# Side-chain preferences of a minibinder against a secondary thiamine-phosphate synthase

The surface covered by the binder lies near the N-terminus of a bacterial secondary thiamine-phosphate synthase enzyme and comprises an exposed β-strand, a short neighbouring strand and one face of a helix. All structures and binding outcomes described here are computed, and none has been measured experimentally.

Target sequence: MDRLLVDTSSREQMVNITTPTQGLVSQRGWHDGVLTLFCPHTSAAVVLSEGNDPAVGTDLLRNLSRLLPRDAGYIHPGNPDAHLKSIMVGQSVQILVEQGCLLLGSWQGVFFCEFDGPRPREVWVKFKA

Starting binder, 63 residues: SLEAWLARLVRDFARENAGSGVRVRVVDEDGRLLLNLPADLTSPEEYARAIRENLEIYRAAQQ

In silico complex, binder last:
Amino acid sequence: MDRLLVDTSSREQMVNITTPTQGLVSQRGWHDGVLTLFCPHTSAAVVLSEGNDPAVGTDLLRNLSRLLPRDAGYIHPGNPDAHLKSIMVGQSVQILVEQGCLLLGSWQGVFFCEFDGPRPREVWVKFKA
Amino acid sequence: SLEAWLARLVRDFARENAGSGVRVRVVDEDGRLLLNLPADLTSPEEYARAIRENLEIYRAAQQ
């Protein structure tokens, strides 16, 4: 199983992983099918979001923190806000691949969302033709 | 168009890596490096060359 290794640099961060994901599709020669990206971490996520304007990612992180503050009387110690954000954003995406390219809408990018970094993170990748 | 798509990917990758401290690599099931794109990509042609060069390195490492 191929993996993206994402070495994050902040506690909360949106990392555009579209280019390395397309690079993997190119390296493997995957032509037509469905690509699954899976985030195996309970304090991070993967999502399709707007890739053209970084303000969208900034708004996401800021507004998730308003809904799920870092300190809200949680029972779980440490990073419970990160776990809730991970659940709300989601752990996997499916991306269509056509003619060797990620088939995304003109505004879409593939993002890794960090909620409790900096950390070495993984995204697991599977392709089905 | 494919050319416009690649140009956007290259531009976004360069922007993502500029001073961010973020690093994204791709590995196989054994942890062998499949892809590590240069942070200073400037064109679709450089992207295509990087893909080919990384593939050659990967294949050689599997011998």
């Amino acid at each position: 199983m191929d993996r993206l290794l994402v070495d994050t640099s902040s506690r909360e961060q949106m990392v555009n992983i579209t280019t390395p994901t397309q690079g993997l599709v190119s390296q493997r020669g995957w032509h037509d099918g469905v690509l699954t990206l899976f985030c195996p971490h309970t304090s991070a996520a993967v999502v399709l979001s707007e890739g053209n304007d970084p303000a969208v990612g900034t708004d996401l992180l800021r507004n998730l923190s308003r809904l799920l503050p870092r300190d809200a009387g949680y029972i779980h110690p440490g990073n419970p806000d990160a776990h809730l954000k991970s659940i709300m954003v989601g752990q996997s995406v499916q991306i269509l691949v056509e003619q060797g390219c990620l088939l995304l809408g003109s505004w879409q990018g593939v993002f890794f969302c960090e909620f409790d970094g900096p950390r070495p993170r993984e995204v697991w990748v599977k392709f089905k033709a | 168009s494919l050319e416009a798509w690649l140009a956007r990917l290259v531009r976004d990758f360069a922007r993502e890596n500029a001073g961010s401290g973020v690093r994204v690599r791709v590995v196989d099931e054994d942890g062998r490096l499949l892809l590590n794109l240069p942070a200073d990509l400037t064109s679709p042609e450089e992207y295509a060359r990087a893909i080919r060069e990384n593939l050659e390195i990967y294949r050689a490492a599997q011998q």

Binder strand 1 pairs with target residues R3 to D7, while both binder helices and strand 2 meet the target helix spanning T19 to R28. Each trial introduces mutations into the best binder so far, termed the parent sequence, and is compared with it.

## Trial 1: R8H/E29D

Binder R8, in helix 1, hydrogen-bonds to the backbone of target S106, and loop residue E29 lies against target M1 and bonds to its backbone. The predicted change in binding is a decrease. H8 bonds to target N52 instead, while D29 retains a hydrogen bond to M1 but loses the packing and backbone pairing. The shorter aspartate may secure this end less well, although either mutation could be responsible.

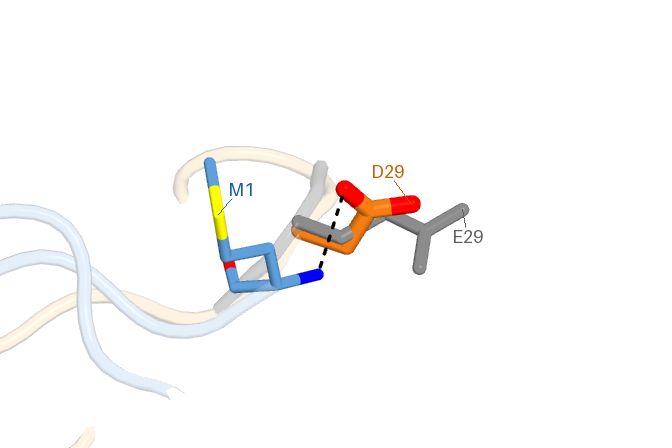
E29D beside target M1, with the old side chain in gray, the new one in orange and target residues in blue. Dashes in these pictures mark polar contacts in a single prediction; some don't hold up in repeat predictions, and the text doesn't count them.

## Trial 2: V22K

Binder V22, in the loop preceding strand 1, rests against target V15. With lysine here, binding is expected to fall far below that of the parent sequence. The variant has no reliable modelled placement, so its contacts are unknown. A long, charged side chain is probably a poor partner for the target valine.

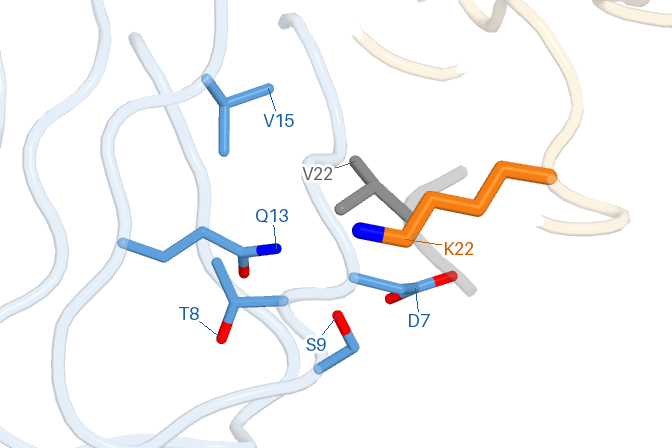
V22K laid onto the earlier design's pose, near target D7, S9, Q13 and V15.

## Trial 3: R8Y/V22Y

Tyrosines replace binder R8, which bonds to target S106, and V22, which contacts target V15. This variant is predicted to lose much of its affinity. No dependable bound arrangement emerges. An aromatic ring may be too large for position 22, but its effect cannot be separated from that of R8Y.

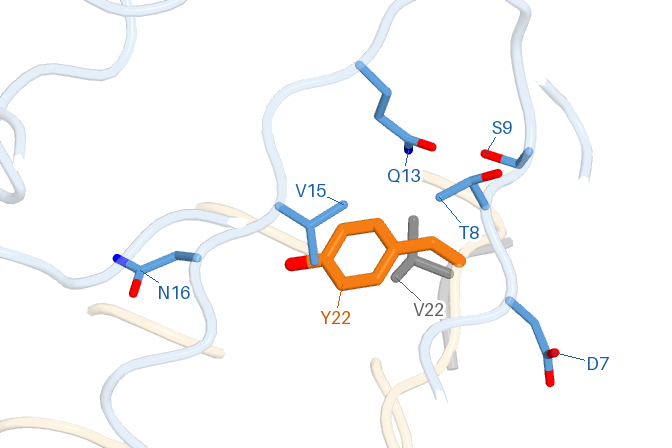
V22Y among target D7, S9, Q13, V15 and N16.

## Trial 4: V22T/Y58K

Binder V22 contacts target V15, whereas Y58, in helix 2, only grazes target R28. Introducing V22T/Y58K sharply lowers the predicted affinity. T22 still meets V15 and K58 brushes target Q27, but the binder shifts, and its L9 and F13 lose contacts with target T18 and T19. Threonine resembles valine in shape, so its polar hydroxyl may be unwelcome, though Y58K could equally contribute.

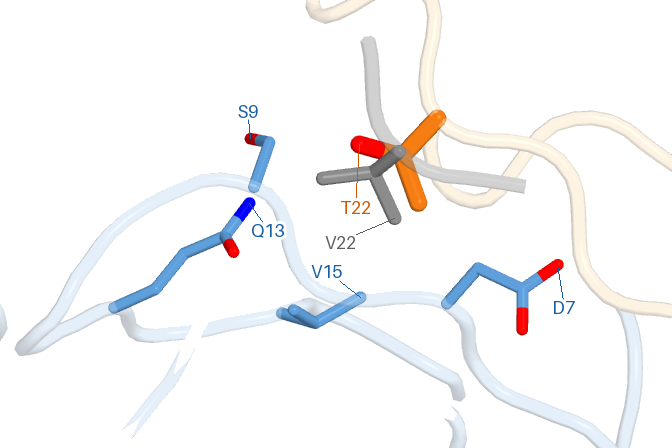
V22T near target D7, S9, Q13 and V15.

## Trial 5: D12Y/Y47L

Binder D12, in helix 1, makes marginal contact with target G51, while Y47, in helix 2, lies against target T19 and hydrogen-bonds to the backbone of G23. The variant's computed affinity is greatly reduced relative to the parent sequence. Y12 reaches target N52, and L47 keeps the T19 contact without the hydrogen bond. Binder R23 and E29 also lose their backbone pairing, suggesting that the new contacts come at the expense of strand alignment.

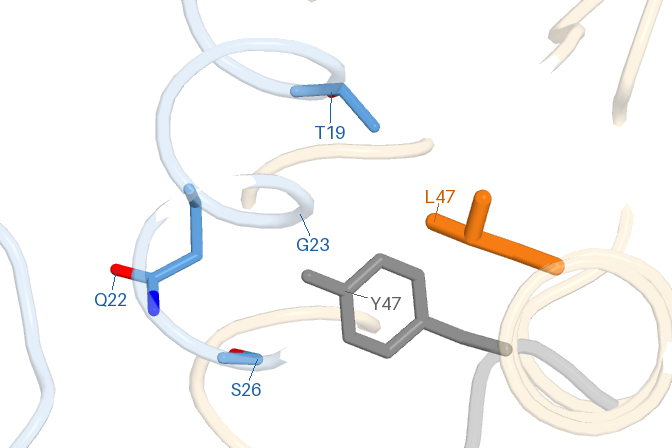
Y47L facing target T19, Q22, G23 and S26.

## Trial 6: V24P/L35H

Binder V24, in strand 1, nestles among target V6, I17 and P20, and L35, in strand 2, covers target G23 and Q27. The pair is predicted to hurt binding severely. The model cannot place this variant with confidence. Proline lacks an amide hydrogen and tends to distort strands, while histidine adds polarity at a packing site, so either could explain the loss.

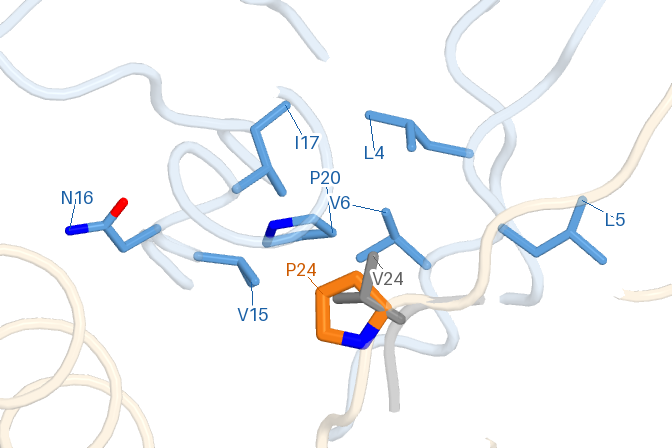
V24P near target L4, V6, V15, I17 and P20.

## Trial 7: F13P

Binder F13, in helix 1, lies over target T19 and P20. Proline produces essentially no change in predicted binding, and the parent sequence is retained. P13 makes no consistent target contact and the binder repositions: its L9 loses contacts with target T18, T19 and Q22, while its L2 and W5 reach target Q22 and L102, respectively. These gains may offset a substitution that usually disrupts helices.

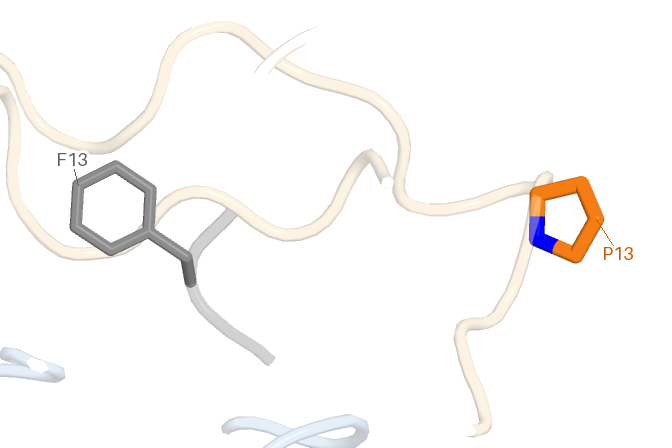
F13P with the old binder laid onto the new pose, where no target residue is close enough to be drawn.

## Trial 8: V27F/L55Q

Binder V27, in strand 1, pairs with the backbone of target R3 and contacts the R3 and L5 side chains, while L55, in helix 2, touches target Q27. With both replaced, binding is expected to stay about level with the parent sequence, which is kept. F27 preserves the pairing and the L5 contact but no longer packs against R3, and Q55 adds hydrogen bonds to Q27. Gains and losses plausibly balance.

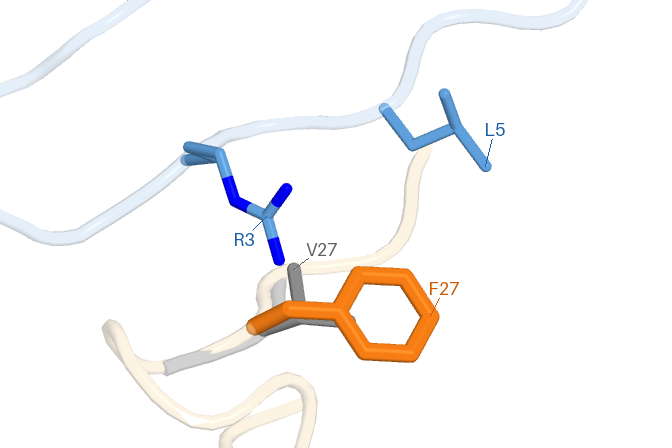
V27F beside target R3 and L5.

## Trial 9: V10I

Binder V10, in helix 1, has no persistent contact with the target. The V10I variant is predicted to lose affinity. I10 only skims target T19, which does not explain the decline, although the extra methyl group might disturb the binder's own packing.

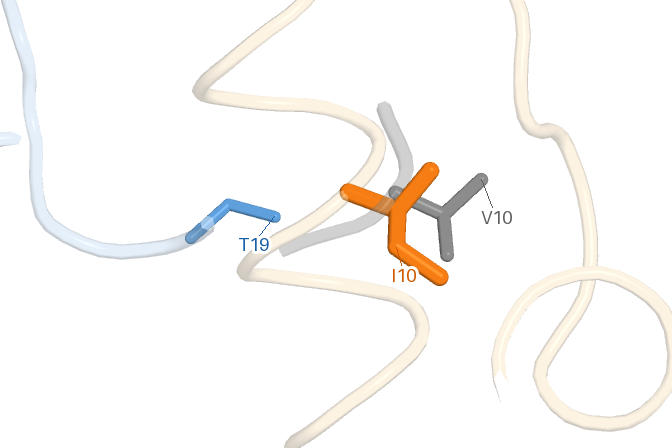
V10I near target T19.

## Trial 10: R25I/L37F

Binder R25, in strand 1, pairs with and lies against target L5 and forms a salt bridge with D7, while L37, in strand 2, contacts target T19. Introducing R25I/L37F lowers the predicted affinity drastically. No trustworthy complex is obtained. Isoleucine cannot form the salt bridge and phenylalanine may crowd the target helix, but neither mutation is tested alone.

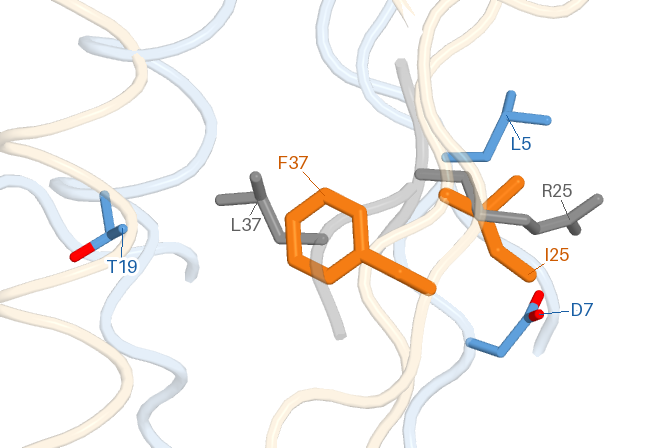
R25I/L37F laid onto the earlier design's pose, near target L5, D7 and T19.

## Trial 11: R8S/F13Q

In binder helix 1, R8 bonds to target S106 and F13 covers target T19 and P20. Modelled affinity for this variant is lower than for the parent sequence. S8 has no lasting contact, and Q13 engages target N16, G51 and Q108, while binder R23 loses its pairing with target D7. Since F13P is tolerated, removal of the ring alone is an unlikely explanation, and the new polar contacts or the loss of R8 may matter more.

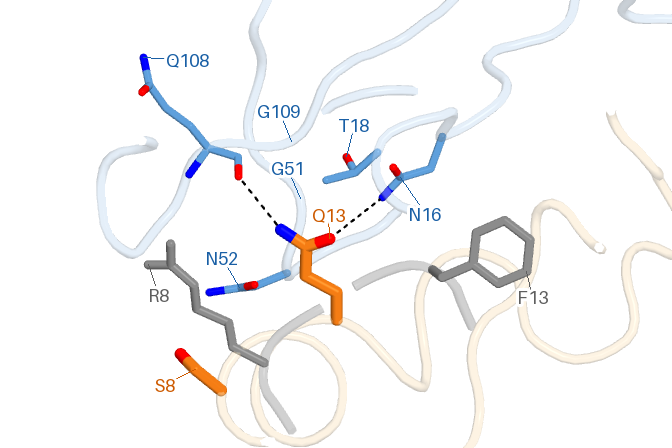
F13Q/R8S with the old binder laid onto the new pose, near target N16, T18, G51, N52 and Q108.

## Trial 12: E16R

Binder E16, in helix 1, lies against target N16 and hydrogen-bonds to its backbone. Reversing the charge is predicted to hurt binding. R16 bonds to the backbone of target Q108 instead, and binder E29, L34 and I51 lose contacts with target M1, D2 and G23, respectively. The longer side chain may favour a position that loosens the far end of the interface.

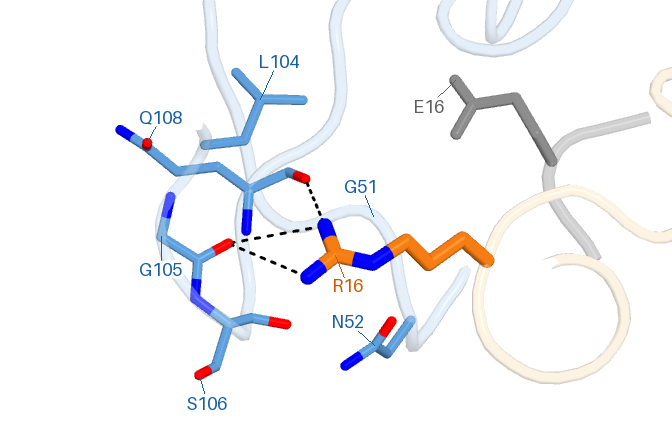
E16R with the old binder laid onto the new pose, near target G51, N52, S106 and Q108.

## Trial 13: V22I/V26L

Binder V22 contacts target V15, and V26, in strand 1, sits against target L4 and L24. The predicted change in binding is a large increase, and the variant becomes the parent sequence. I22 maintains the V15 contact, while L26 reaches target P20 as well as L4 and L24. Helix 1 also resettles, with binder W5 meeting target S26 and L9 exchanging several contacts for one with target G23. Leucine probably fills the hydrophobic space between target strand and helix more completely, although this trial cannot apportion the credit.

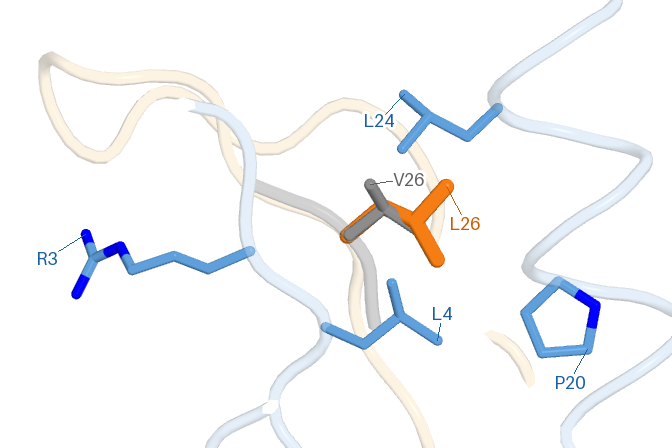
V26L among target R3, L4, P20 and L24.

## Trial 14: I22V

Binder I22 rests against target V15. Once valine is restored, binding is expected to increase relative to the parent sequence, and this variant is carried forward. V22 makes the same contact, so the contacts offer no explanation, though the smaller side chain may fit more easily. Only V26L now distinguishes the binder from the start, which identifies it as the source of the preceding gain.

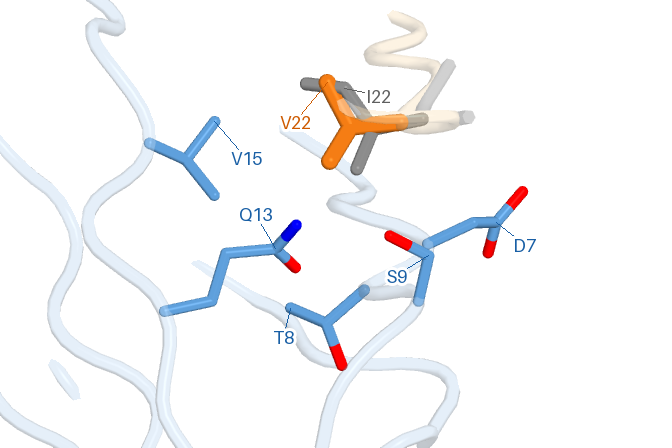
I22V near target D7, S9, Q13 and V15.

## Trial 15: L34Q

In the parent sequence, binder L34, in strand 2, lightly touches target D2, L24, Q27 and R28. The L34Q variant is predicted to keep about the same affinity and is not adopted. Q34 hydrogen-bonds to target Q27 and R28, but such bonds may do little more than replace those made with water.

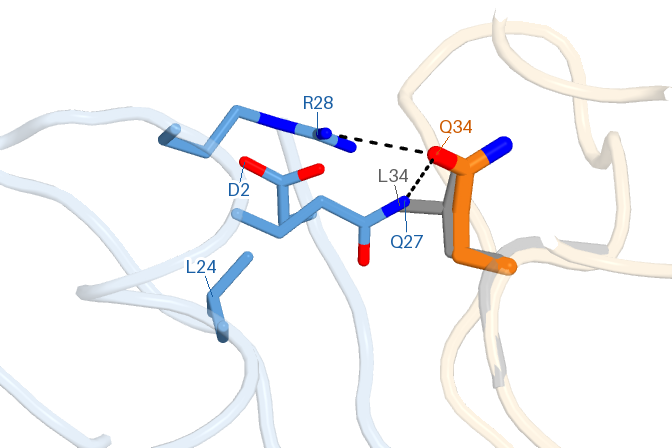
L34Q near target D2, L24, Q27 and R28.

## Trial 16: L34T

Threonine replaces the same binder leucine, with its loose contacts to target D2, L24, Q27 and R28. Introducing L34T leaves the predicted affinity roughly unchanged, and the parent sequence stands. T34 hydrogen-bonds to target Q27, while binder V27 loses its packing against target R3. Position 34 appears peripheral enough to accept either polar or nonpolar side chains.

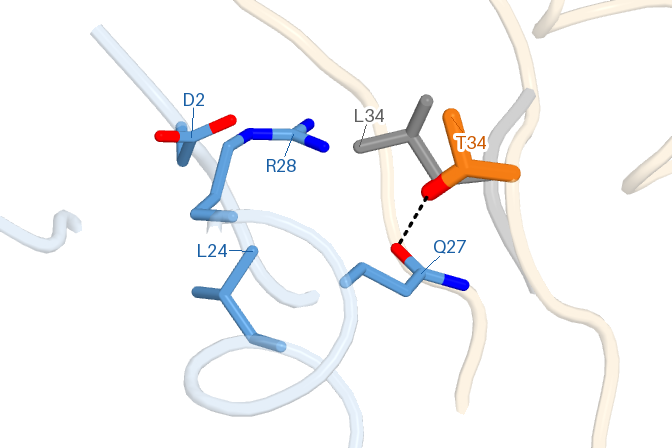
L34T near target D2, L24, Q27 and R28.

## The resulting design and the preferences of the target

The best design, reached in trial 14, differs from the start only by V26L. It is predicted to bind far better, with a confidently modelled interface.

Final sequence: SLEAWLARLVRDFARENAGSGVRVRLVDEDGRLLLNLPADLTSPEEYARAIRENLEIYRAAQQ

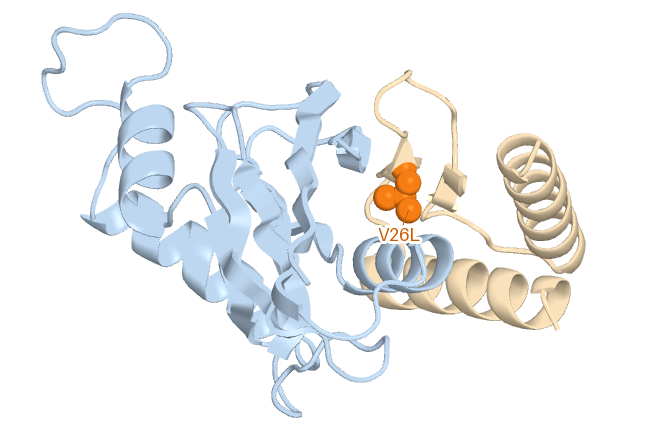
The final complex, with the target in pale blue, the binder in pale orange and the side chain that differs from the start as orange spheres.

The predictions favour a binder whose R23, R25 and V27 pair along target D7, L5 and R3, with hydrophobic side chains filling the space between that strand and the target helix. The clearest preference is for leucine over valine at binder position 26, facing target L4, P20 and L24. Position 22 does best with a small, nonpolar valine against target V15. Valine at 24 and the salt-bridging arginine at 25 are worth retaining, although their replacements are tested only in pairs.

On the target helix, binder W5, L9, F13, L37 and Y58 supply packing, and glutamate is preferred to arginine at binder position 16, beside target N16 and T19. Binder position 34 is permissive, as are 13 with proline and 27 and 55 in the combination tried, but none of these changes brings a predicted gain. The predictions argue against lysine at binder position 22 and isoleucine at 10 and, less directly, against bulky or polar residues at 22, proline within strand 1 and peripheral contacts gained at the cost of strand pairing.